# Side-chain substitutions in a minibinder against UPF0301 protein D2T30_12415

The starting design was a 65-residue minibinder with three helices and a C-terminal loop, set against the alphaproteobacterial UPF0301 protein D2T30_12415. All structures and binding outcomes here were predicted from modelled interfaces, not measured.

Target sequence: MDMTGKLLIAMPGMEDPRFEHAVVAICAHSPEGAMGLIVNKPLPKPAMSDLLGQLGITVPTSDLRGGEPILFGGPVETGRGFVLHSRDWPRGADQAGAIMEVSPDMAMTATRDILEAMASGHGPERALLALGYAGWGPGQLEAEIMSNGWLVADGDAELALGADHATKWMRALGAMGIDPRTLSASAGRA

Starting binder sequence: SEERRQMYKRFIRRAKRQIEKKGWLAAYIILMMILRFMKRYGETEFYEEVMDLLKEVEAELIDAN

In silico complex, binder last:
Amino acid sequence: MDMTGKLLIAMPGMEDPRFEHAVVAICAHSPEGAMGLIVNKPLPKPAMSDLLGQLGITVPTSDLRGGEPILFGGPVETGRGFVLHSRDWPRGADQAGAIMEVSPDMAMTATRDILEAMASGHGPERALLALGYAGWGPGQLEAEIMSNGWLVADGDAELALGADHATKWMRALGAMGIDPRTLSASAGRA
Amino acid sequence: SEERRQMYKRFIRRAKRQIEKKGWLAAYIILMMILRFMKRYGETEFYEEVMDLLKEVEAELIDAN
């Protein structure tokens, strides 16, 4: 079972409030464990401009469109940044080893150069910056899926990378034909 | 265990190859996975080497702290 590139959709009975209504992009999955990014939980701080300034990255005035939030990617290493993005970046073949492939349509990058590209208007068409990640140990993700903690969906890049974070959980369920009201805490749902 | 010890050696070698070709993120994920295993099982043989490699890799990664 390799869930790399899939989305996990938190079931309403999720006990950990950090994952309540979470949509998680699985970025790596093997027998040794899994790593993923929550893609629908904005952080109130820092703002993108604050982080870029902290890193010494200059944003030209003409590119100050950014109101896109930095996301809570998960509880592990919450000071470490990860960018989930479309695969139109990097554009040079000599940079092809700089990314981790997540799916045919998505990649993950955690180096400063993607932020410089984004700040200069030469970044990927779609990108999300997350702080921290979700981690699973050996067999743990598989067990959580088998116990109905998560629904598994295909990794639709437009859903995953989209900016309308507040509706992602509902839209992910809707794309599967699932009414959230049937998932509420009523007994007997497996 | 000897099986896990061989796993650590194999993964450390893979992480070093990623570092050589500037695959910083790939190396980071490998090293964090090994670190999780070592902490879970109390196995310290490779701890200093993994931490030294992580220090090198983390200097190249986005740090919001």
């Amino acid at each position: 079972m390799d869930m790399t590139g899939k989305l996990l959709i938190a079931m309403p009975g999720m006990e950990d409030p950090r994952f309540e209504h979470a949509v998680v992009a699985i970025c790596a999955h093997s027998p040794e464990g899994a790593m993923g990014l929550i893609v629908n939980k904005p952080l109130p701080k820092p703002a993108m401009s604050d982080l870029l300034g902290q890193l010494g990255i200059t944003v030209p005035t003409s590119d100050l469109r950014g109101g896109e939030p930095i996301l809570f990617g998960g509880p592990v290493e919450t000071g470490r940044g990860f960018v989930l993005h479309s695969r139109d970046w990097p554009r040079g073949a000599d940079q092809a080893g700089a990314i981790m492939e997540v799916s045919p349509d998505m990649a993950m990058t955690a180096t400063r150069d993607i932020l410089e590209a984004m700040a200069s208007g030469h970044g990927p068409e779609r990108a999300l910056l997350a702080l921290g990640y979700a981690g699973w140990g050996p067999g743990q993700l598989e067990a959580e899926i088998m116990s109905n903690g998560w629904l598994v969906a295909d990794g639709d890049a437009e859903l995953a990378l989209g900016a309308d974070h507040a509706t992602k959980w509902m839209r992910a369920l809707g794309a599967m034909g699932i009414d959230p009201r049937t998932l509420s805490a009523s007994a007997g749902r497996a | 265990s000897e099986e896990r010890r061989q796993m650590y050696k194999r993964f450390i070698r893979r992480a070093k190859r990623q570092i050589e070709k500037k695959g910083w993120l790939a190396a980071y994920i490998i090293l964090m996975m090994i670190l999780r295993f070592m902490k879970r099982y109390g196995e310290t043989e490779f701890y200093e080497e993994v931490m030294d490699l992580l220090k090198e890799v983390e200097a190249e990664l986005i740090d919001a702290n």

The binder's second helix lay across target F82, M100 and M108, its first helix touched target E32, and its third formed a salt bridge with target R80. The loop ran between target G81 and A110 toward target Q54. Each round altered the template, meaning the best design so far. Residues belong to the binder unless marked as the target's.

1. The predicted effect of I62->R on binding, judged against the template, was a large reduction. In the loop, I62 had nestled against target G81, A110, T111 and L115 while its backbone hydrogen-bonded to target R80, G81 and A110. The variant could not be placed reliably, probably because this snug site could not accommodate a long, charged side chain.

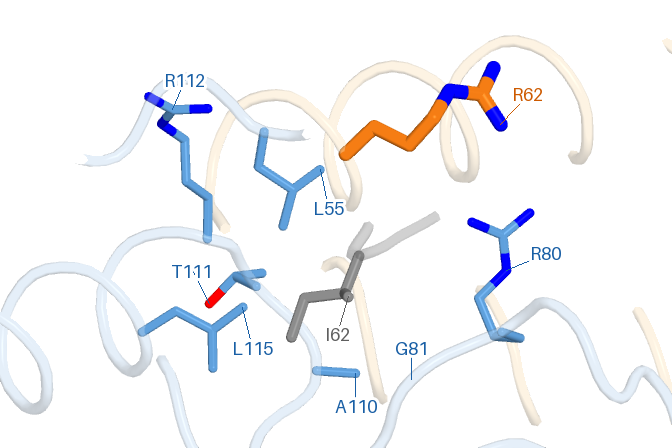
I62->R laid onto the earlier pose, with the old side chain gray, the new one orange, and target residues, including A110 and L115, blue. Here and below, any dashes link polar atoms that lie close in one sampled model; some don't hold up in repeat predictions, and the text doesn't count them.

2. According to the model, L25->I with N65->Y likely diminished binding. On helix 2, isoleucine kept most of leucine's neighbours but lost target F82. The terminal tyrosine rested on target G79, and the backbone hydrogen bonds from positions 64 and 65 to target Q54 disappeared. Either substitution could have been responsible.

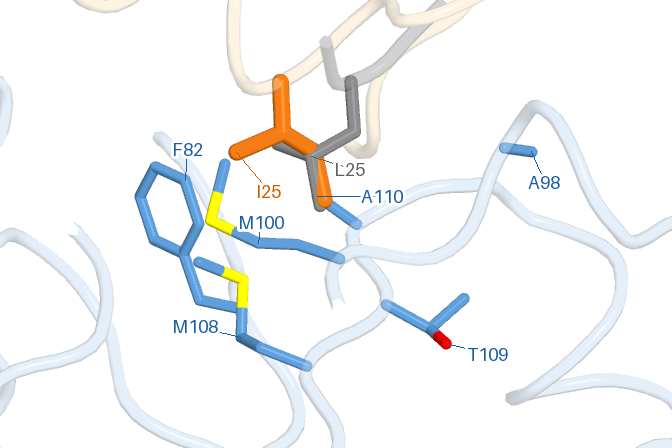
L25->I beside target F82, M100 and M108.

3. Set against the template, the L61->K variant was far inferior in predicted binding. L61, in the loop, had lain against target R80 and A110, whereas the lysine variant found no dependable placement. A positive charge beside that arginine was plausibly repelled.

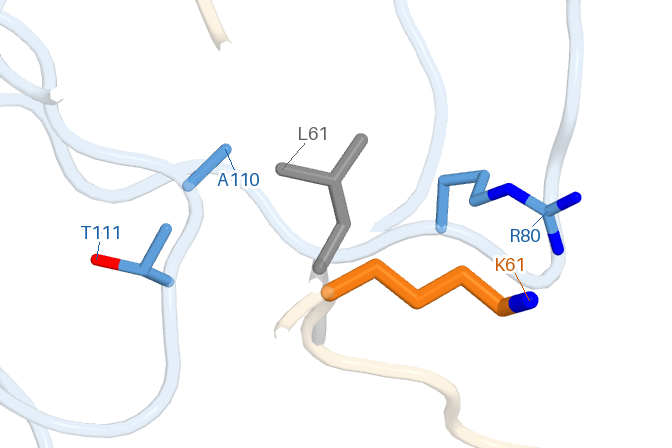
L61->K beside target R80 and A110.

4. The A64->Q variant's computed affinity decreased sharply. The loop alanine had touched target L131, with its backbone hydrogen-bonded to target Q54 and G79. Glutamine left the binding mode uncertain, suggesting that its size or polarity was unwelcome.

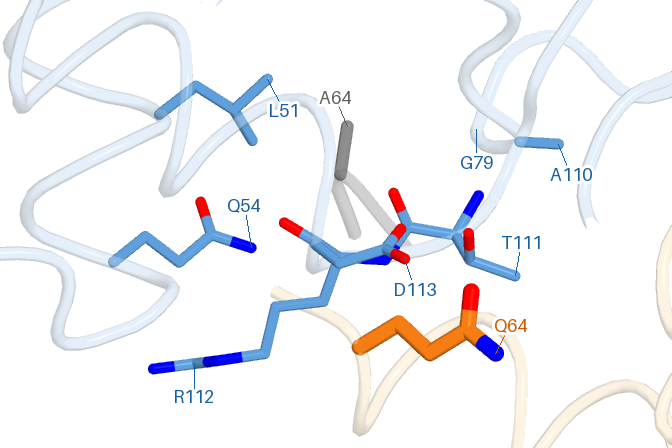
A64->Q laid onto the earlier pose, near target L51, Q54 and G79.

5. Following A64->S, the modelled complex showed severely impaired binding, again without a trustworthy arrangement. Serine is scarcely larger than alanine, so polarity near target L131 became the likelier explanation.

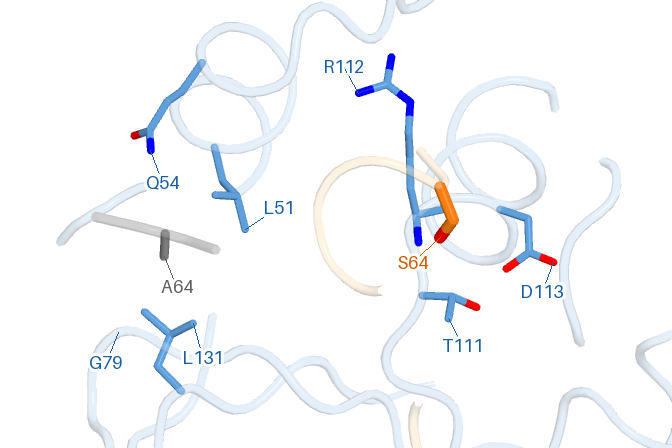
A64->S laid onto the earlier pose, near target L51 and L131.

6. As a result of I62->D, expected affinity fell steeply, and no convincing complex emerged. Like arginine, aspartate is costly to strip of water. The losses with both charges implied that the site by target A110 and L115 preferred a nonpolar occupant.

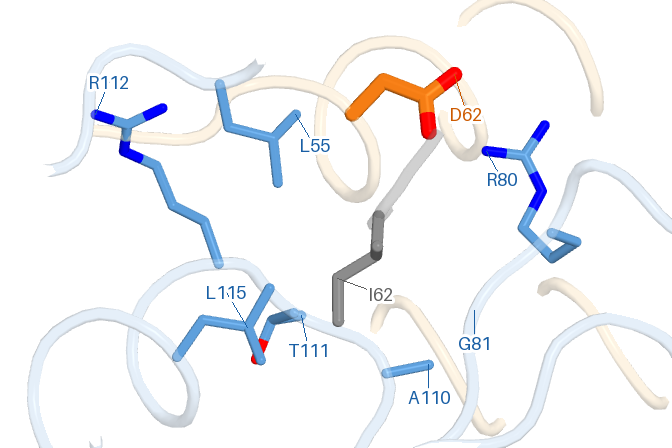
I62->D laid onto the earlier pose, near target A110 and L115.

7. The computed effect of L25->H with E60->S was a large reduction in binding, with the binder's position unresolved. E60, on helix 3, had only grazed target A110, T111 and R112, whereas L25 had sat among target F82, M100 and M108. A polar ring in that hydrophobic patch was the likelier cause, although it was not tested alone.

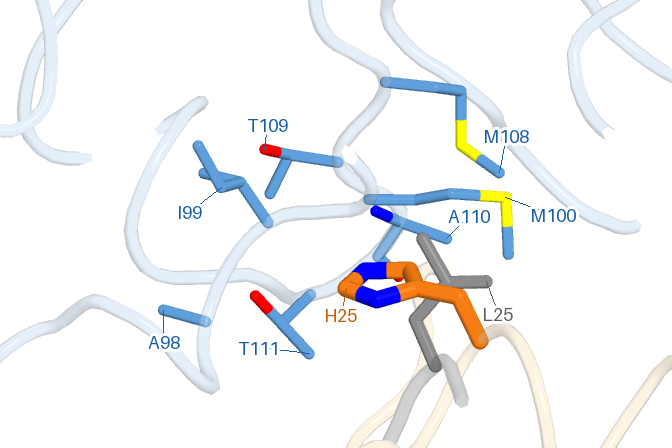
L25->H beside target M100 and M108.

8. The model indicated that F11->M with A64->L likely enhanced binding, and the pair entered the template. On helix 1, M11 touched target E32 as phenylalanine had. L64 kept its backbone hydrogen bonds and reached target L51 and L55 as well as L131. Filling this leucine-lined pocket plausibly helped, though the two contributions were not separated.

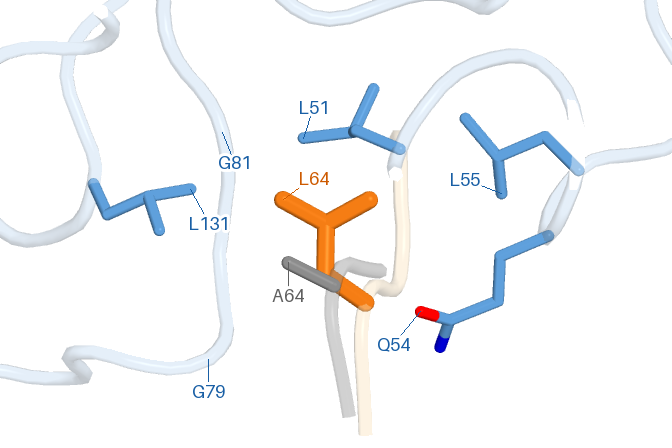
A64->L among target L51, L55 and L131.

9. Compared with the new template, the variant carrying L25->F and E60->D was predicted to be far inferior. F25 gained target M35 but lost target T109, and D60 formed a backbone hydrogen bond with target R112. Elsewhere, I29 left target M100 and F37 left target E32, so the larger ring may have displaced helix 2.

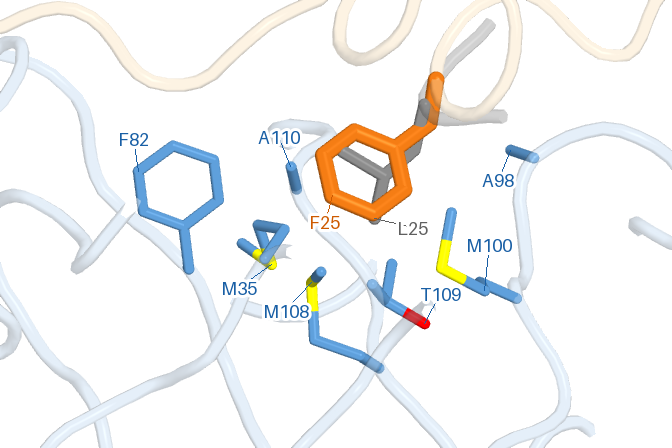
L25->F beside target M35, F82 and M100.

10. With I29->M and R36->I, both on helix 2, predicted affinity decreased greatly. M29 kept target M35 and M100 and added target Y133. Position 36 remained marginal, brushing target G137 instead of V76 and G135. These contacts did not explain so large a loss.

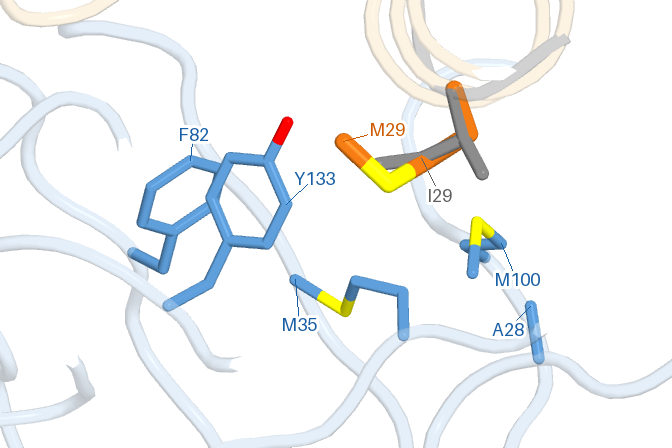
I29->M beside target M35, M100 and Y133.

11. Following E58->Y and N65->Y, the complex showed much weaker modelled binding. Position 65 touched target G79 before and after. On helix 3, Y58 still lay against target R80 but could not form glutamate's salt bridge, a loss that new contacts from Y28 to target E77 and Y133 apparently did not offset.

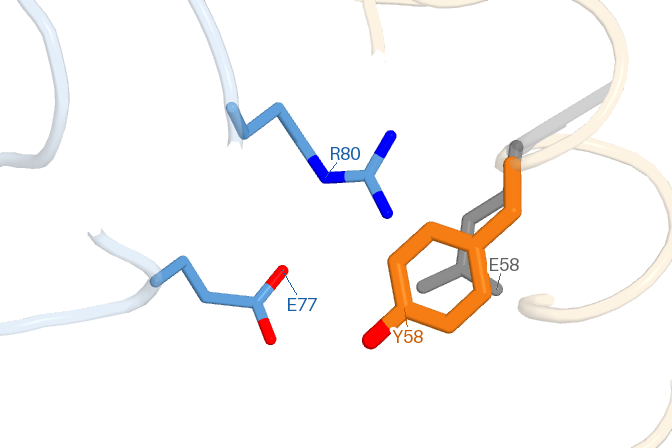
E58->Y beside target E77 and R80.

12. As a result of A26->R and M32->R, computed affinity increased, and both helix 2 substitutions were carried forward. R26 leaned on target M100, which alanine had hardly reached. R32 preserved methionine's contact with target E77 while adding a salt bridge to it and a hydrogen bond to target Y133. Charge pairing was a reasonable explanation, but neither arginine was tested alone.

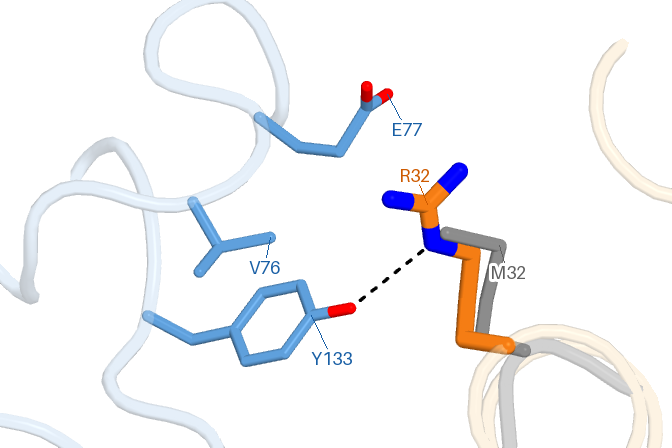
M32->R beside target E77 and Y133.

13. The predicted effect of L25->Y on binding was a reduction. Tyrosine stayed in the hydrophobic patch but lost target T109, while Y28 parted from target F82 and I29 from target M100. Echoing round 9, this single substitution suggested that an aromatic ring here disturbed its neighbours' packing.

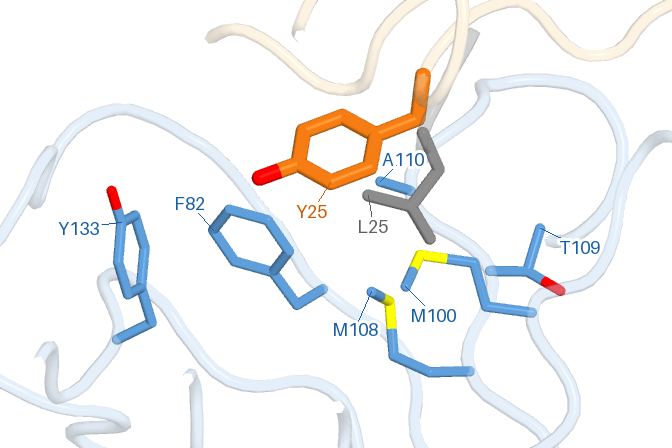
L25->Y beside target F82, M100 and T109.

14. By the model's account, E58->W likely diminished binding. Tryptophan kept contact with target R80 and removed a negative charge near target E77, but gave up the salt bridge. As in round 11, the ion pair seemed worth more than aromatic packing.

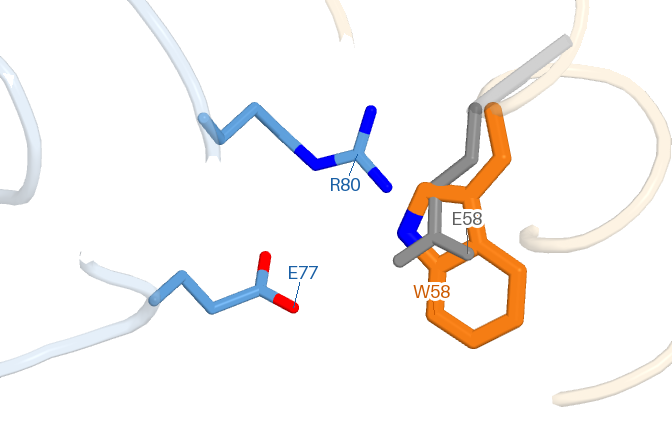
E58->W beside target E77 and R80.

15. Set against the template, the F37->I variant was superior in predicted binding and replaced it. Both side chains reached from helix 2 to target E32 and P138. The unchanged contacts offered no explanation, although the smaller residue may have fitted more comfortably.

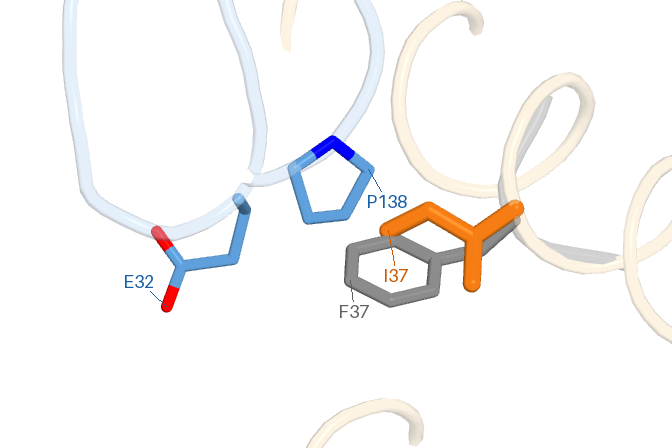
F37->I beside target E32 and P138.

16. The L64->N variant's expected affinity decreased sharply. Asparagine lost the pocket of target L51, L55 and L131, along with the backbone hydrogen bonds, and merely skimmed target T111 and D113. Since it is close to leucine in size, polarity again seemed to be the cause.

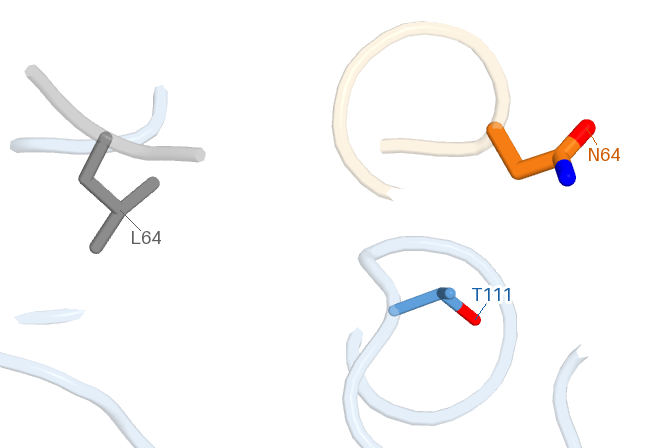
L64->N near target T111, with the old binder laid onto the new pose.

17. Following R26->K and R36->L, modelled binding was essentially unchanged, and the template was retained. K26 still touched target M100 but lost arginine's hydrogen bond to the backbone of target I99. L36 gave up a similar bond to target G135 and rested on target W136 and G137. Neither hydrogen bond appeared essential.

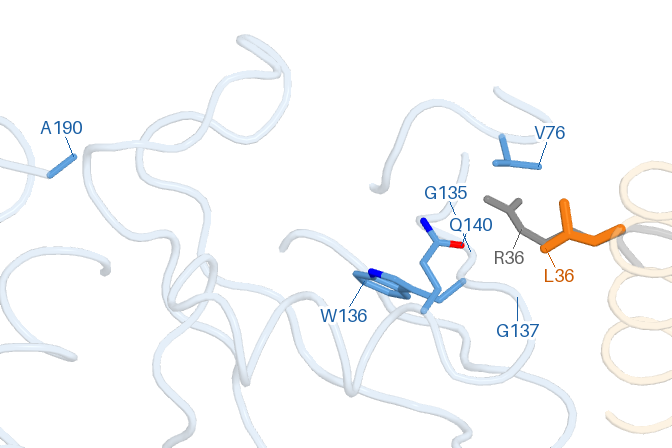
R36->L beside target G135, W136 and G137.

18. With R26->K and L64->V, predicted affinity roughly held, and neither substitution was adopted. K26 behaved as before. V64 lost target L55 but kept target L51 and L131 and the backbone hydrogen bonds, suggesting that a smaller branched hydrocarbon could serve this pocket.

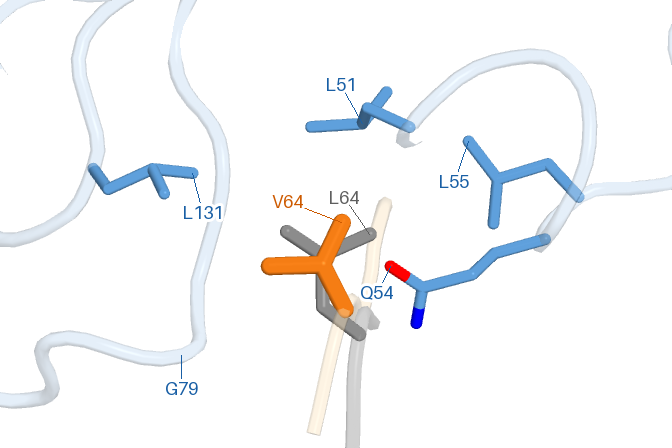
L64->V among target L51, L55 and L131.

The best design overall came from round 15. It carried F11->M, A26->R, M32->R, F37->I and A64->L, and was predicted to bind far better than the start, with a confidently modelled interface.

Final binder sequence: SEERRQMYKRMIRRAKRQIEKKGWLRAYIILRMILRIMKRYGETEFYEEVMDLLKEVEAELIDLN

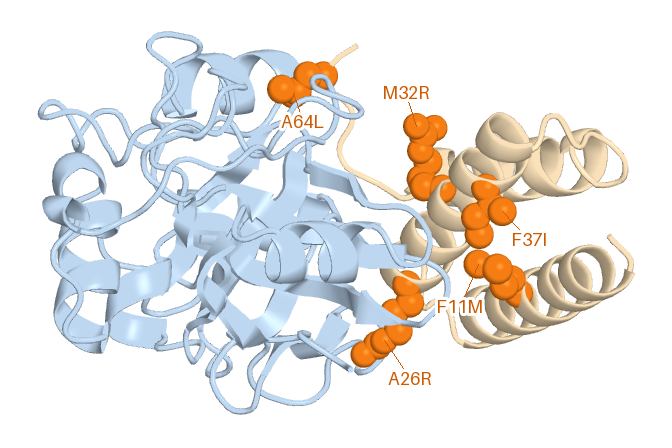
The final complex, with the target pale blue, the binder pale orange, and side chains that differ from the start as orange spheres.

Against this target, the predictions favored a nonpolar C-terminal loop held by backbone hydrogen bonds. That meant L61 against target A110, I62 beside target L115, and leucine or valine at 64 in the pocket by target L51 and L131. On helix 2 they favored leucine at 25, alongside I29, over the patch around target M100, and isoleucine rather than phenylalanine at 37. Around these anchors they favored complementary charges, with R32 facing target E77 and E58 facing target R80, while positions 26 and 36 tolerated lysine and leucine together. The substitutions to avoid were polar or charged residues at 61, 62 and 64, and aromatic rings at 25 and 58.